# Side-chain changes in a minibinder for a molybdopterin synthase subunit

The target is the molybdopterin synthase sulfur carrier subunit of Micromonas pusilla.

Target sequence: MPRIKVLYFARAREVTGGLADETHDLPDDECHTDALRLALVAKHPGLESVLRTAVFAVNQEYSDGRVSLSERDEVAVIPPISGG

Starting binder sequence: GNFSVNLVPPDYLKKALDRAKERVKEGKPKSYNMAAIALIKAAGYGWSPRELLRELLDVMDKEKAKKVLEILKENAKKEPSEEVLEEIADIIKN

Co-folded model of the target and the binder:
């Protein structure tokens, strides 16, 4: 199972209870950003609302659509600035 | 409180923008969208119109910068504002 390092910034860090990062294991045949999104919400339900407007950056590249992931890939969750 | 000050680091935003710009120069698929996303995020996290213009022009040629700007106009909601985007467009045109 590929191990994916997820970085939580801004509101995403708040809703995970202050986690700066976390490792997620994904199945070999479902190792991509859409599967990661589901795994993140399953573990941290508060991320559901955040992920509707957040952008993923895979290895410091902003993603558009589904991106395949590999062992030790880094995915940053980057929400918009919340106006409060 | 202060726990919420853990914003996206400026270095991270800069690196992500630089990678998108490299993809634009290489002609990679979806590279203009990646660059536009990077600029929208930079603007949302407080980068000034001058900083955005500098990044558009520094490592992209004028024609590529125009393509990225068009995607920005279509996709930006609050930041960058339409007035800022029009100002940038006028500068690039000249």
């Amino acid at each position: 199972m590929p191990r994916i390092k997820v970085l939580y910034f801004a509101r995403a860090r708040e809703v995970t209870g202050g986690l700066a990062d976390e490792t997620h294991d994904l199945p070999d045949d479902e190792c991509h950003t859409d599967a990661l999104r589901l795994a993140l919400v399953a573990k941290h339900p508060g991320l559901e609302s955040v992920l509707r407007t957040a952008v993923f950056a895979v290895n410091q590249e902003y993603s558009d659509g589904r991106v395949s992931l590999s062992e030790r890939d880094e995915v940053a969750v980057i929400p918009p600035i919340s106006g409060g | 409180g202060n726990f919420s000050v853990n914003l996206v680091p400026p270095d991270y935003l800069k690196k992500a923008l630089d990678r998108a710009k490299e993809r634009v120069k290489e002609g990679k698929p979806k590279s203009y969208n990646m660059a536009a996303i990077a600029l929208i995020k930079a603007a949302g996290y407080g980068w000034s119109p001058r900083e955005l213009l500098r990044e558009l022009l520094d490592v992209m040629d004028k024609e590529k910068a125009k393509k990225v700007l068009e995607i920005l106009k279509e996709n930006a909601k609050k930041e960058p504002s339409e007035e800022v985007l029009e100002e940038i467009a006028d500068i690039i045109k000249n």

Nothing here is measured: all structures and effects on binding are model predictions.

1. I37V+K41D is computed to be strongly unfavorable relative to the starting design, the first reference. In the binder's second helix, I37 rests against target V55 and Y62, while K41 lies along V55, Y62 and I78 and hydrogen-bonds to the I78 backbone. The variant has no reliable placement on the target. Shorter side chains, one negatively charged, probably suit this nonpolar patch poorly.

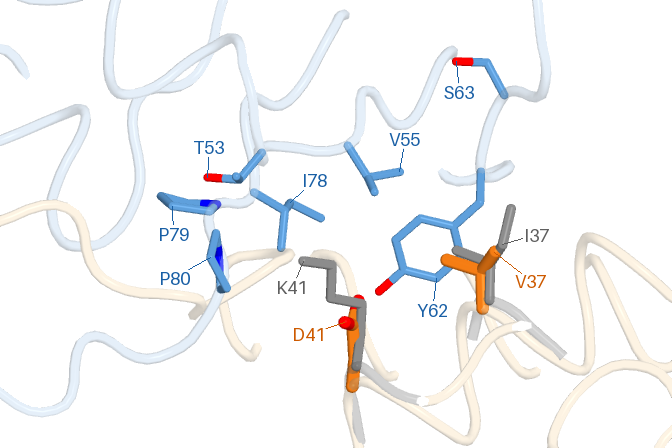
K41D and I37V near target V55, Y62 and I78, overlaid on the reference pose, with old side chains gray, new ones orange and target residues blue. Dashes in these pictures mark polar contacts in a single prediction; the text counts only contacts that most of the models share.

2. With L7F+Y45I, predicted affinity decreases sharply. Binder loop residue L7 only grazes target F9 and I81, whereas Y45, in the second helix, contacts I81 and hydrogen-bonds to the P79 backbone. Isoleucine cannot form that bond, but the variant's binding mode is uncertain and either change could be responsible.

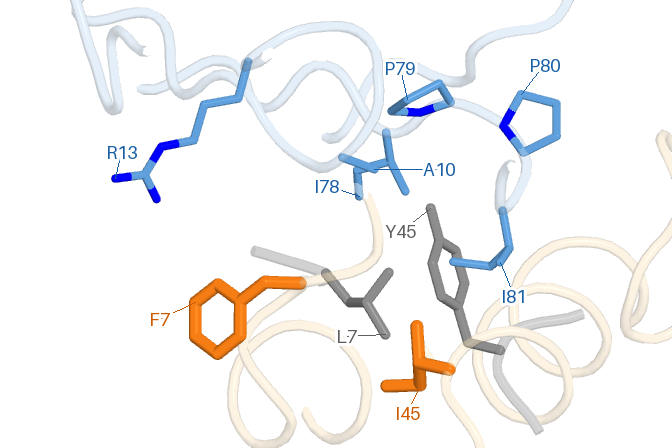
Y45I and L7F with target A10, P79 and I81.

3. N33R increases predicted affinity substantially. In the second helix, N33 hardly reaches target D64, but the longer, positively charged arginine forms a salt bridge with it. Binder Y45 also gains contact with target A10. The new charge pair is the likely source of the gain, and this variant becomes the reference.

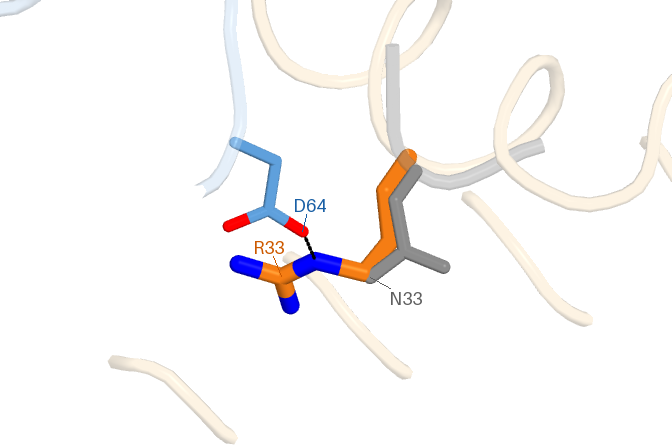
N33R beside target D64.

4. R23N leaves predicted affinity essentially unchanged. This first-helix position trades a salt bridge with target E61 for a hydrogen bond to the same residue, so a neutral polar partner appears sufficient here. The reference keeps R23.

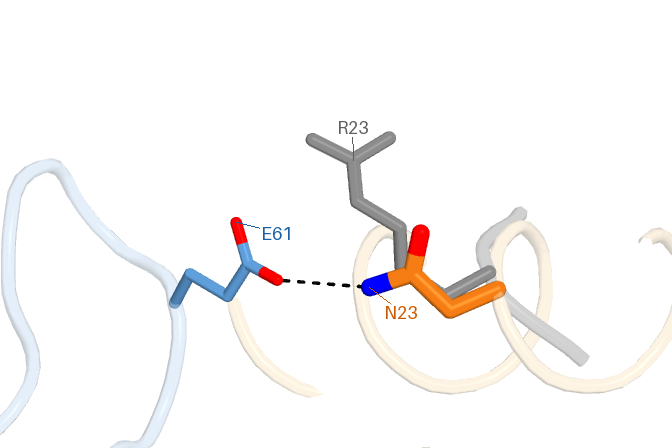
R23N beside target E61.

5. R33E is computed to be highly unfavorable. The salt bridge to target D64 disappears, and the glutamate finds no lasting partner. Binder Y45 loses target A10, while binder P80 picks up target I81. The result fits a preference for positive charge opposite D64.

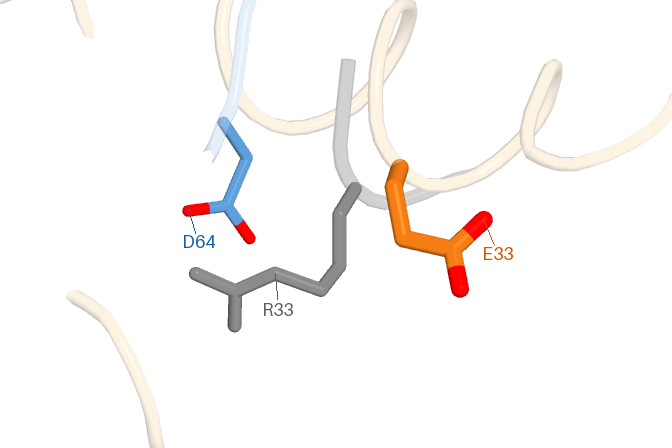
R33E beside target D64.

6. For G1Y+A38Y+K77Q, predicted affinity decreases steeply. Binder loop residues G1 and K77 have little or no target contact in the reference, but A38, in the second helix, sits against target Y62. A tyrosine may be too large for that space, although the complex cannot be modelled with confidence and the changes are not separated.

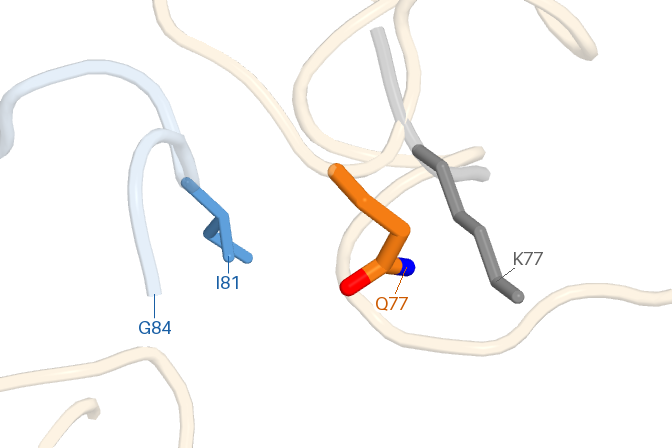
K77Q with target I81 and G84.

7. M34S is computed to be unfavorable. The second-helix methionine lightly touches target E61 and Y62, and serine instead hydrogen-bonds to the Y62 backbone. The contacts alone do not explain the loss, though serine's low helix propensity may contribute.

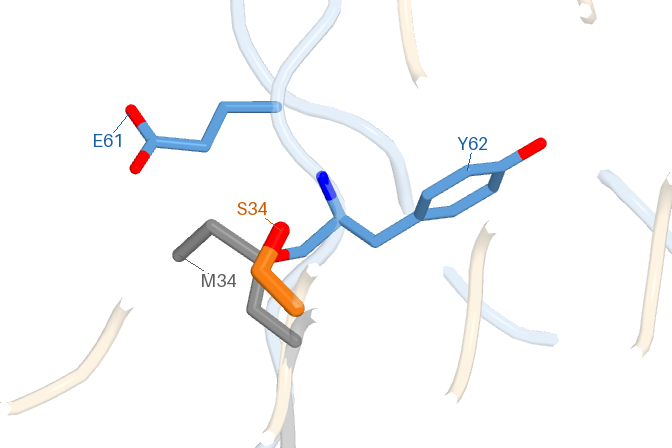
M34S with target E61 and Y62.

8. Predicted affinity decreases with R19Q. From the first helix, R19 lies against target Q60 and E61; glutamine gives up these contacts for a hydrogen bond to the N59 backbone. A long, positive side chain probably suits the neighborhood of acidic E61 better.

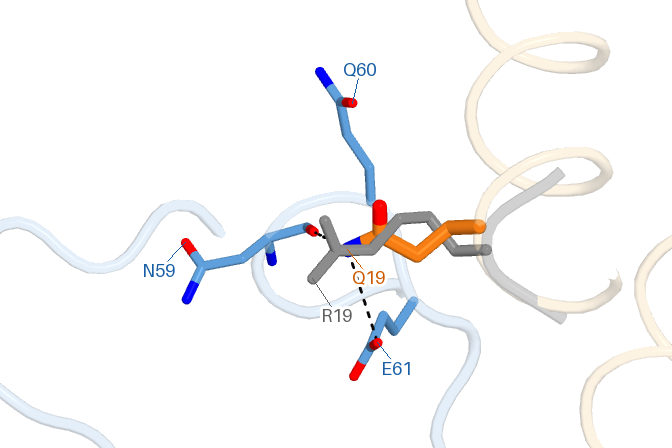
R19Q with target N59, Q60 and E61.

9. A35L+K41I is computed to be favorable. Position 35 makes no persistent target contact as either residue. Isoleucine at 41 forgoes the lysine's hydrogen bond, here to the target P79 backbone, but keeps V55, Y62 and I78 and adds P80. Binder V8 and Y45 gain target I78, and binder P80 meets target P80, while R19 loses target E61 and Y45 loses A10. A better match to the nonpolar patch is plausible, though L35 could help by stabilizing the helix. Both changes enter the reference.

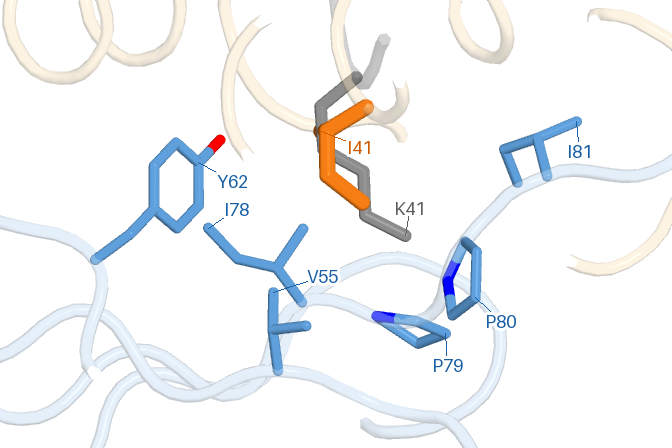
K41I with target V55, Y62, I78 and P80.

10. With M34K+K77G+P80I, predicted affinity increases. Binder M34, which in this reference contacts target E61 and Y62, gives way to a lysine that forms a salt bridge with E61 and touches D64. In the binder's later loop, G77 loses a backbone hydrogen bond to target G83 and only skims I81 and S82, while I80 maintains contact with target P80. The added salt bridge is an appealing explanation, but it is not tested alone. All three changes are carried forward.

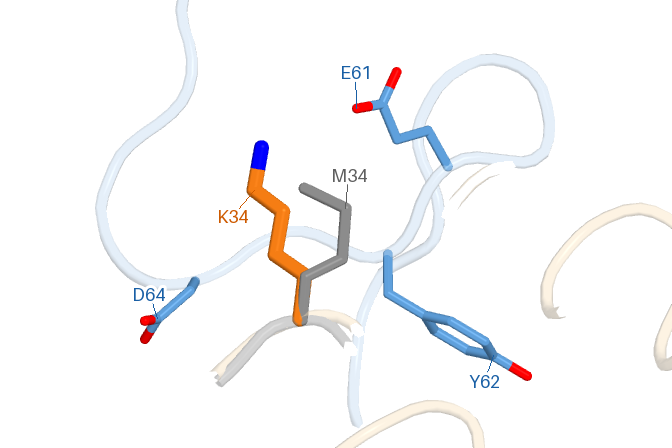
M34K with target E61, Y62 and D64.

11. R33P+Y45D produces a large decrease in predicted affinity. Proline loses the salt bridge to target D64 and may distort the second helix. Aspartate at 45 gives up target I78, I81 and the hydrogen bond to the P79 backbone, leaving a marginal contact with S82. Binder I41 also loses target P80. Either change could be costly.

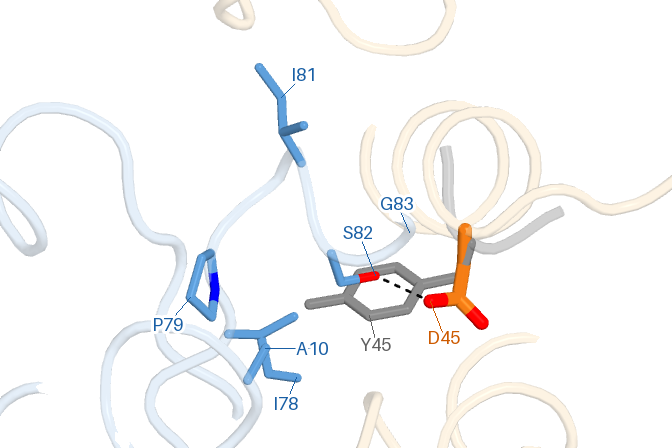
Y45D with target I78, P79, I81 and S82.

12. I41N is computed to be strongly unfavorable. Asparagine still touches target Y62 and hydrogen-bonds to it, but no longer covers V55, I78 or P80. This single change suggests that a hydrogen bond cannot replace nonpolar contact at position 41.

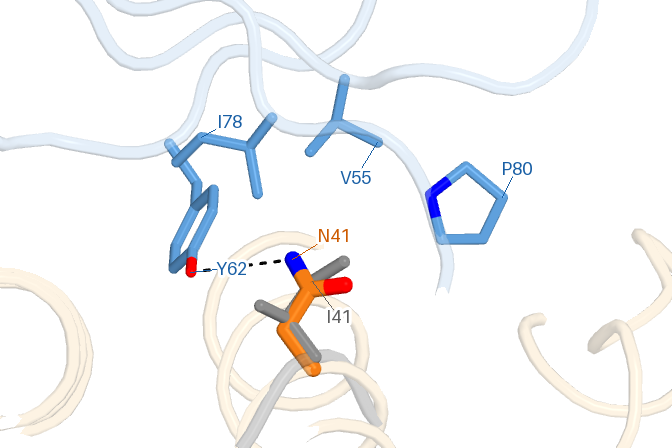
I41N with target V55, Y62, I78 and P80.

13. Under R33Q+K34E, predicted affinity decreases. The salt bridges to target D64 and E61 are both lost: Q33 has no stable contact, and E34, though touching E61 and Y62, brings its negative charge close to that of E61. Binder R19 shifts from the target N59 backbone to a salt bridge with E61, which may cushion the loss.

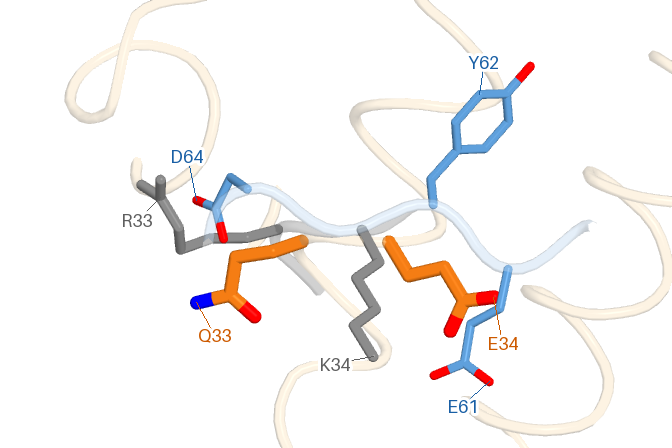
K34E and R33Q with target E61, Y62 and D64.

14. L7Q+L13F+K34P is computed to be very unfavorable. Binder position 7 remains at the fringe of target F9 and A10, and F13, in the first helix, makes fuller contact with target Y62 than leucine does. P34 loses target E61 and D64 and only brushes Y62. The missing salt bridge and a proline within the helix are plausible causes, though neither is isolated.

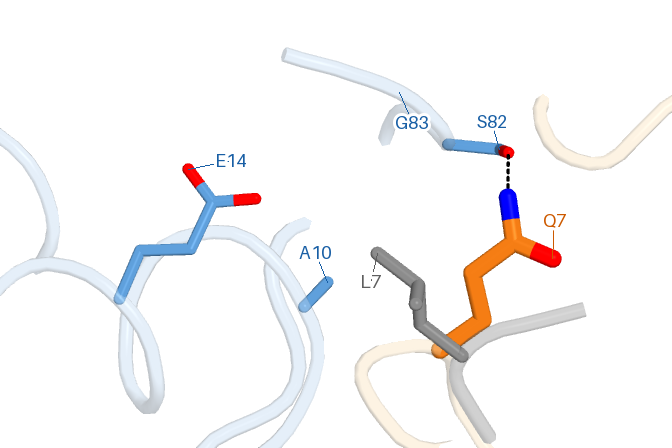
L7Q with target A10, E14, S82 and G83.

15. Y12E decreases predicted affinity sharply. The first-helix tyrosine spans target A57, Q60, A76 and I78, whereas glutamate retains only a faint contact with Q60. The binder shifts position, with K15 losing target Q60 and R23 losing close packing against E61. The aromatic ring appears to anchor this helix on a mostly nonpolar surface that is ill suited to a carboxylate.

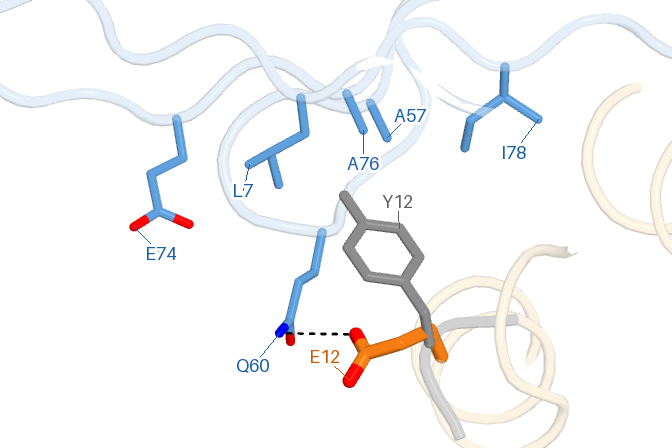
Y12E with target A57, Q60, A76 and I78.

16. P9L+I37M+I41F is computed to be markedly unfavorable. Binder L9 keeps the loop's contact with target F9, and F41 reaches the same residues as isoleucine, but M37 loses target V55 and retains only Y62. Binder Y12 gains target L7 and F9, while Y45 loses I78 and E79 loses T53. The bulkier ring or the loss of proline's rigidity may disturb the fit; the contacts do not single out a cause.

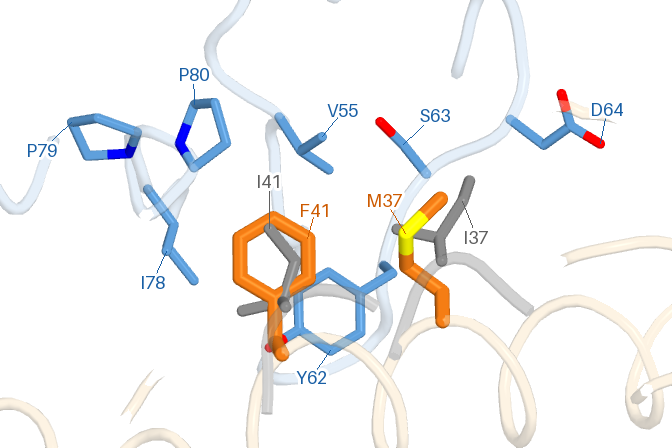
I41F and I37M with target V55, Y62, I78 and P80.

17. With A16M+R33K+G77E, predicted affinity decreases greatly. In the first helix, A16 touches only target Y62; methionine extends to A57, Q60 and I78 as well. However, binder Y12 and I41 both lose target I78, and I37 loses V55, suggesting that M16 displaces existing packing. K33 keeps the positive charge but not the salt bridge to target D64, and E77 has no lasting contact. The individual costs are unresolved.

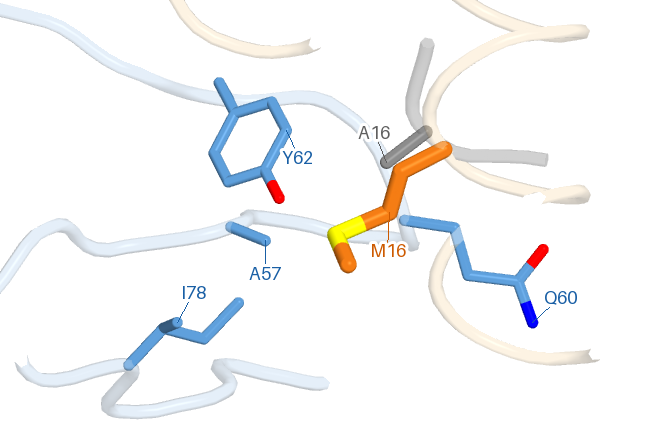
A16M with target A57, Q60, Y62 and I78.

18. A38L is computed to be strongly unfavorable. Alanine's methyl group fits against target Y62, and with leucine no dependable binding mode emerges. Crowding is the likely reason, consistent with the A38Y change in variant 6.

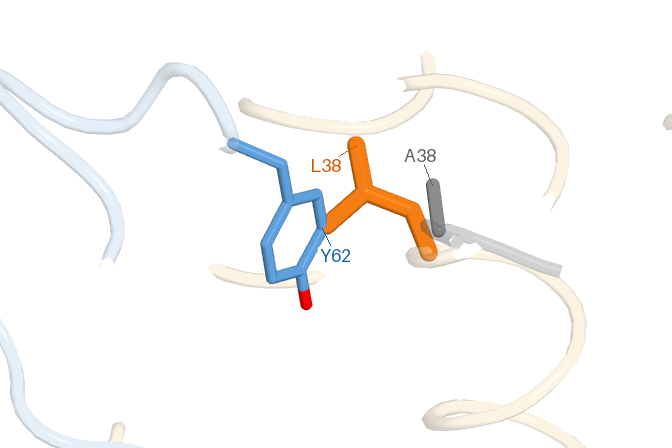
A38L beside target Y62, overlaid on the reference pose.

The best design overall is variant 10, which carries N33R+M34K+A35L+K41I+K77G+P80I. Its predicted affinity is far higher than that of the starting design, and its interface is modelled with confidence.

Final binder sequence: GNFSVNLVPPDYLKKALDRAKERVKEGKPKSYRKLAIALIIAAGYGWSPRELLRELLDVMDKEKAKKVLEILKENAGKEISEEVLEEIADIIKN

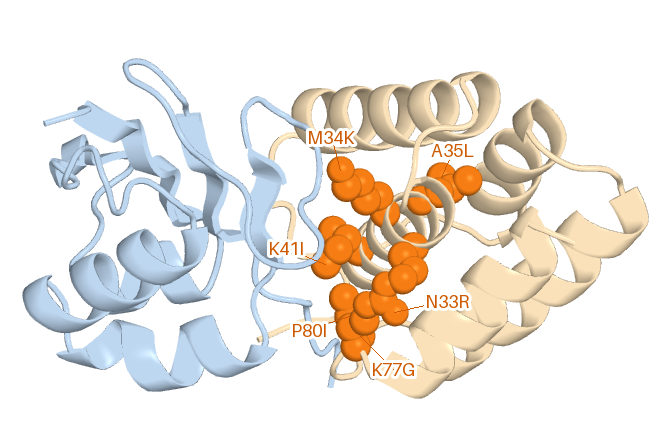
The final complex, with the target pale blue, the binder pale orange and side chains that differ from the start shown as orange spheres.

The predictions favor a closely fitted nonpolar center over target V55, A57, Y62, A76, I78 and P80. The binder supplies an aromatic ring at 12, isoleucines at 37 and 41, and small residues at 16 and 38 facing Y62. The single changes give the clearest support to Y12, I41 and A38. Binder Y45 adds nonpolar contact and a hydrogen bond to the target P79 backbone, though it is only changed in combination. At the margins, binder V8 and P9 cover target F9, and binder E79 pairs with target R52.

Along the acidic edge formed by target E61 and D64, the predictions favor long, positive side chains: arginine at binder 33 most clearly, arginine at 19, and probably lysine at 34. Position 23 tolerates a neutral hydrogen-bonding residue. They disfavor acidic residues facing that edge, short polar or acidic residues in the nonpolar center, and extra bulk at 38. Prolines at 33 or 34 and larger residues at 16 or 41 also fare poorly, although only alongside other changes.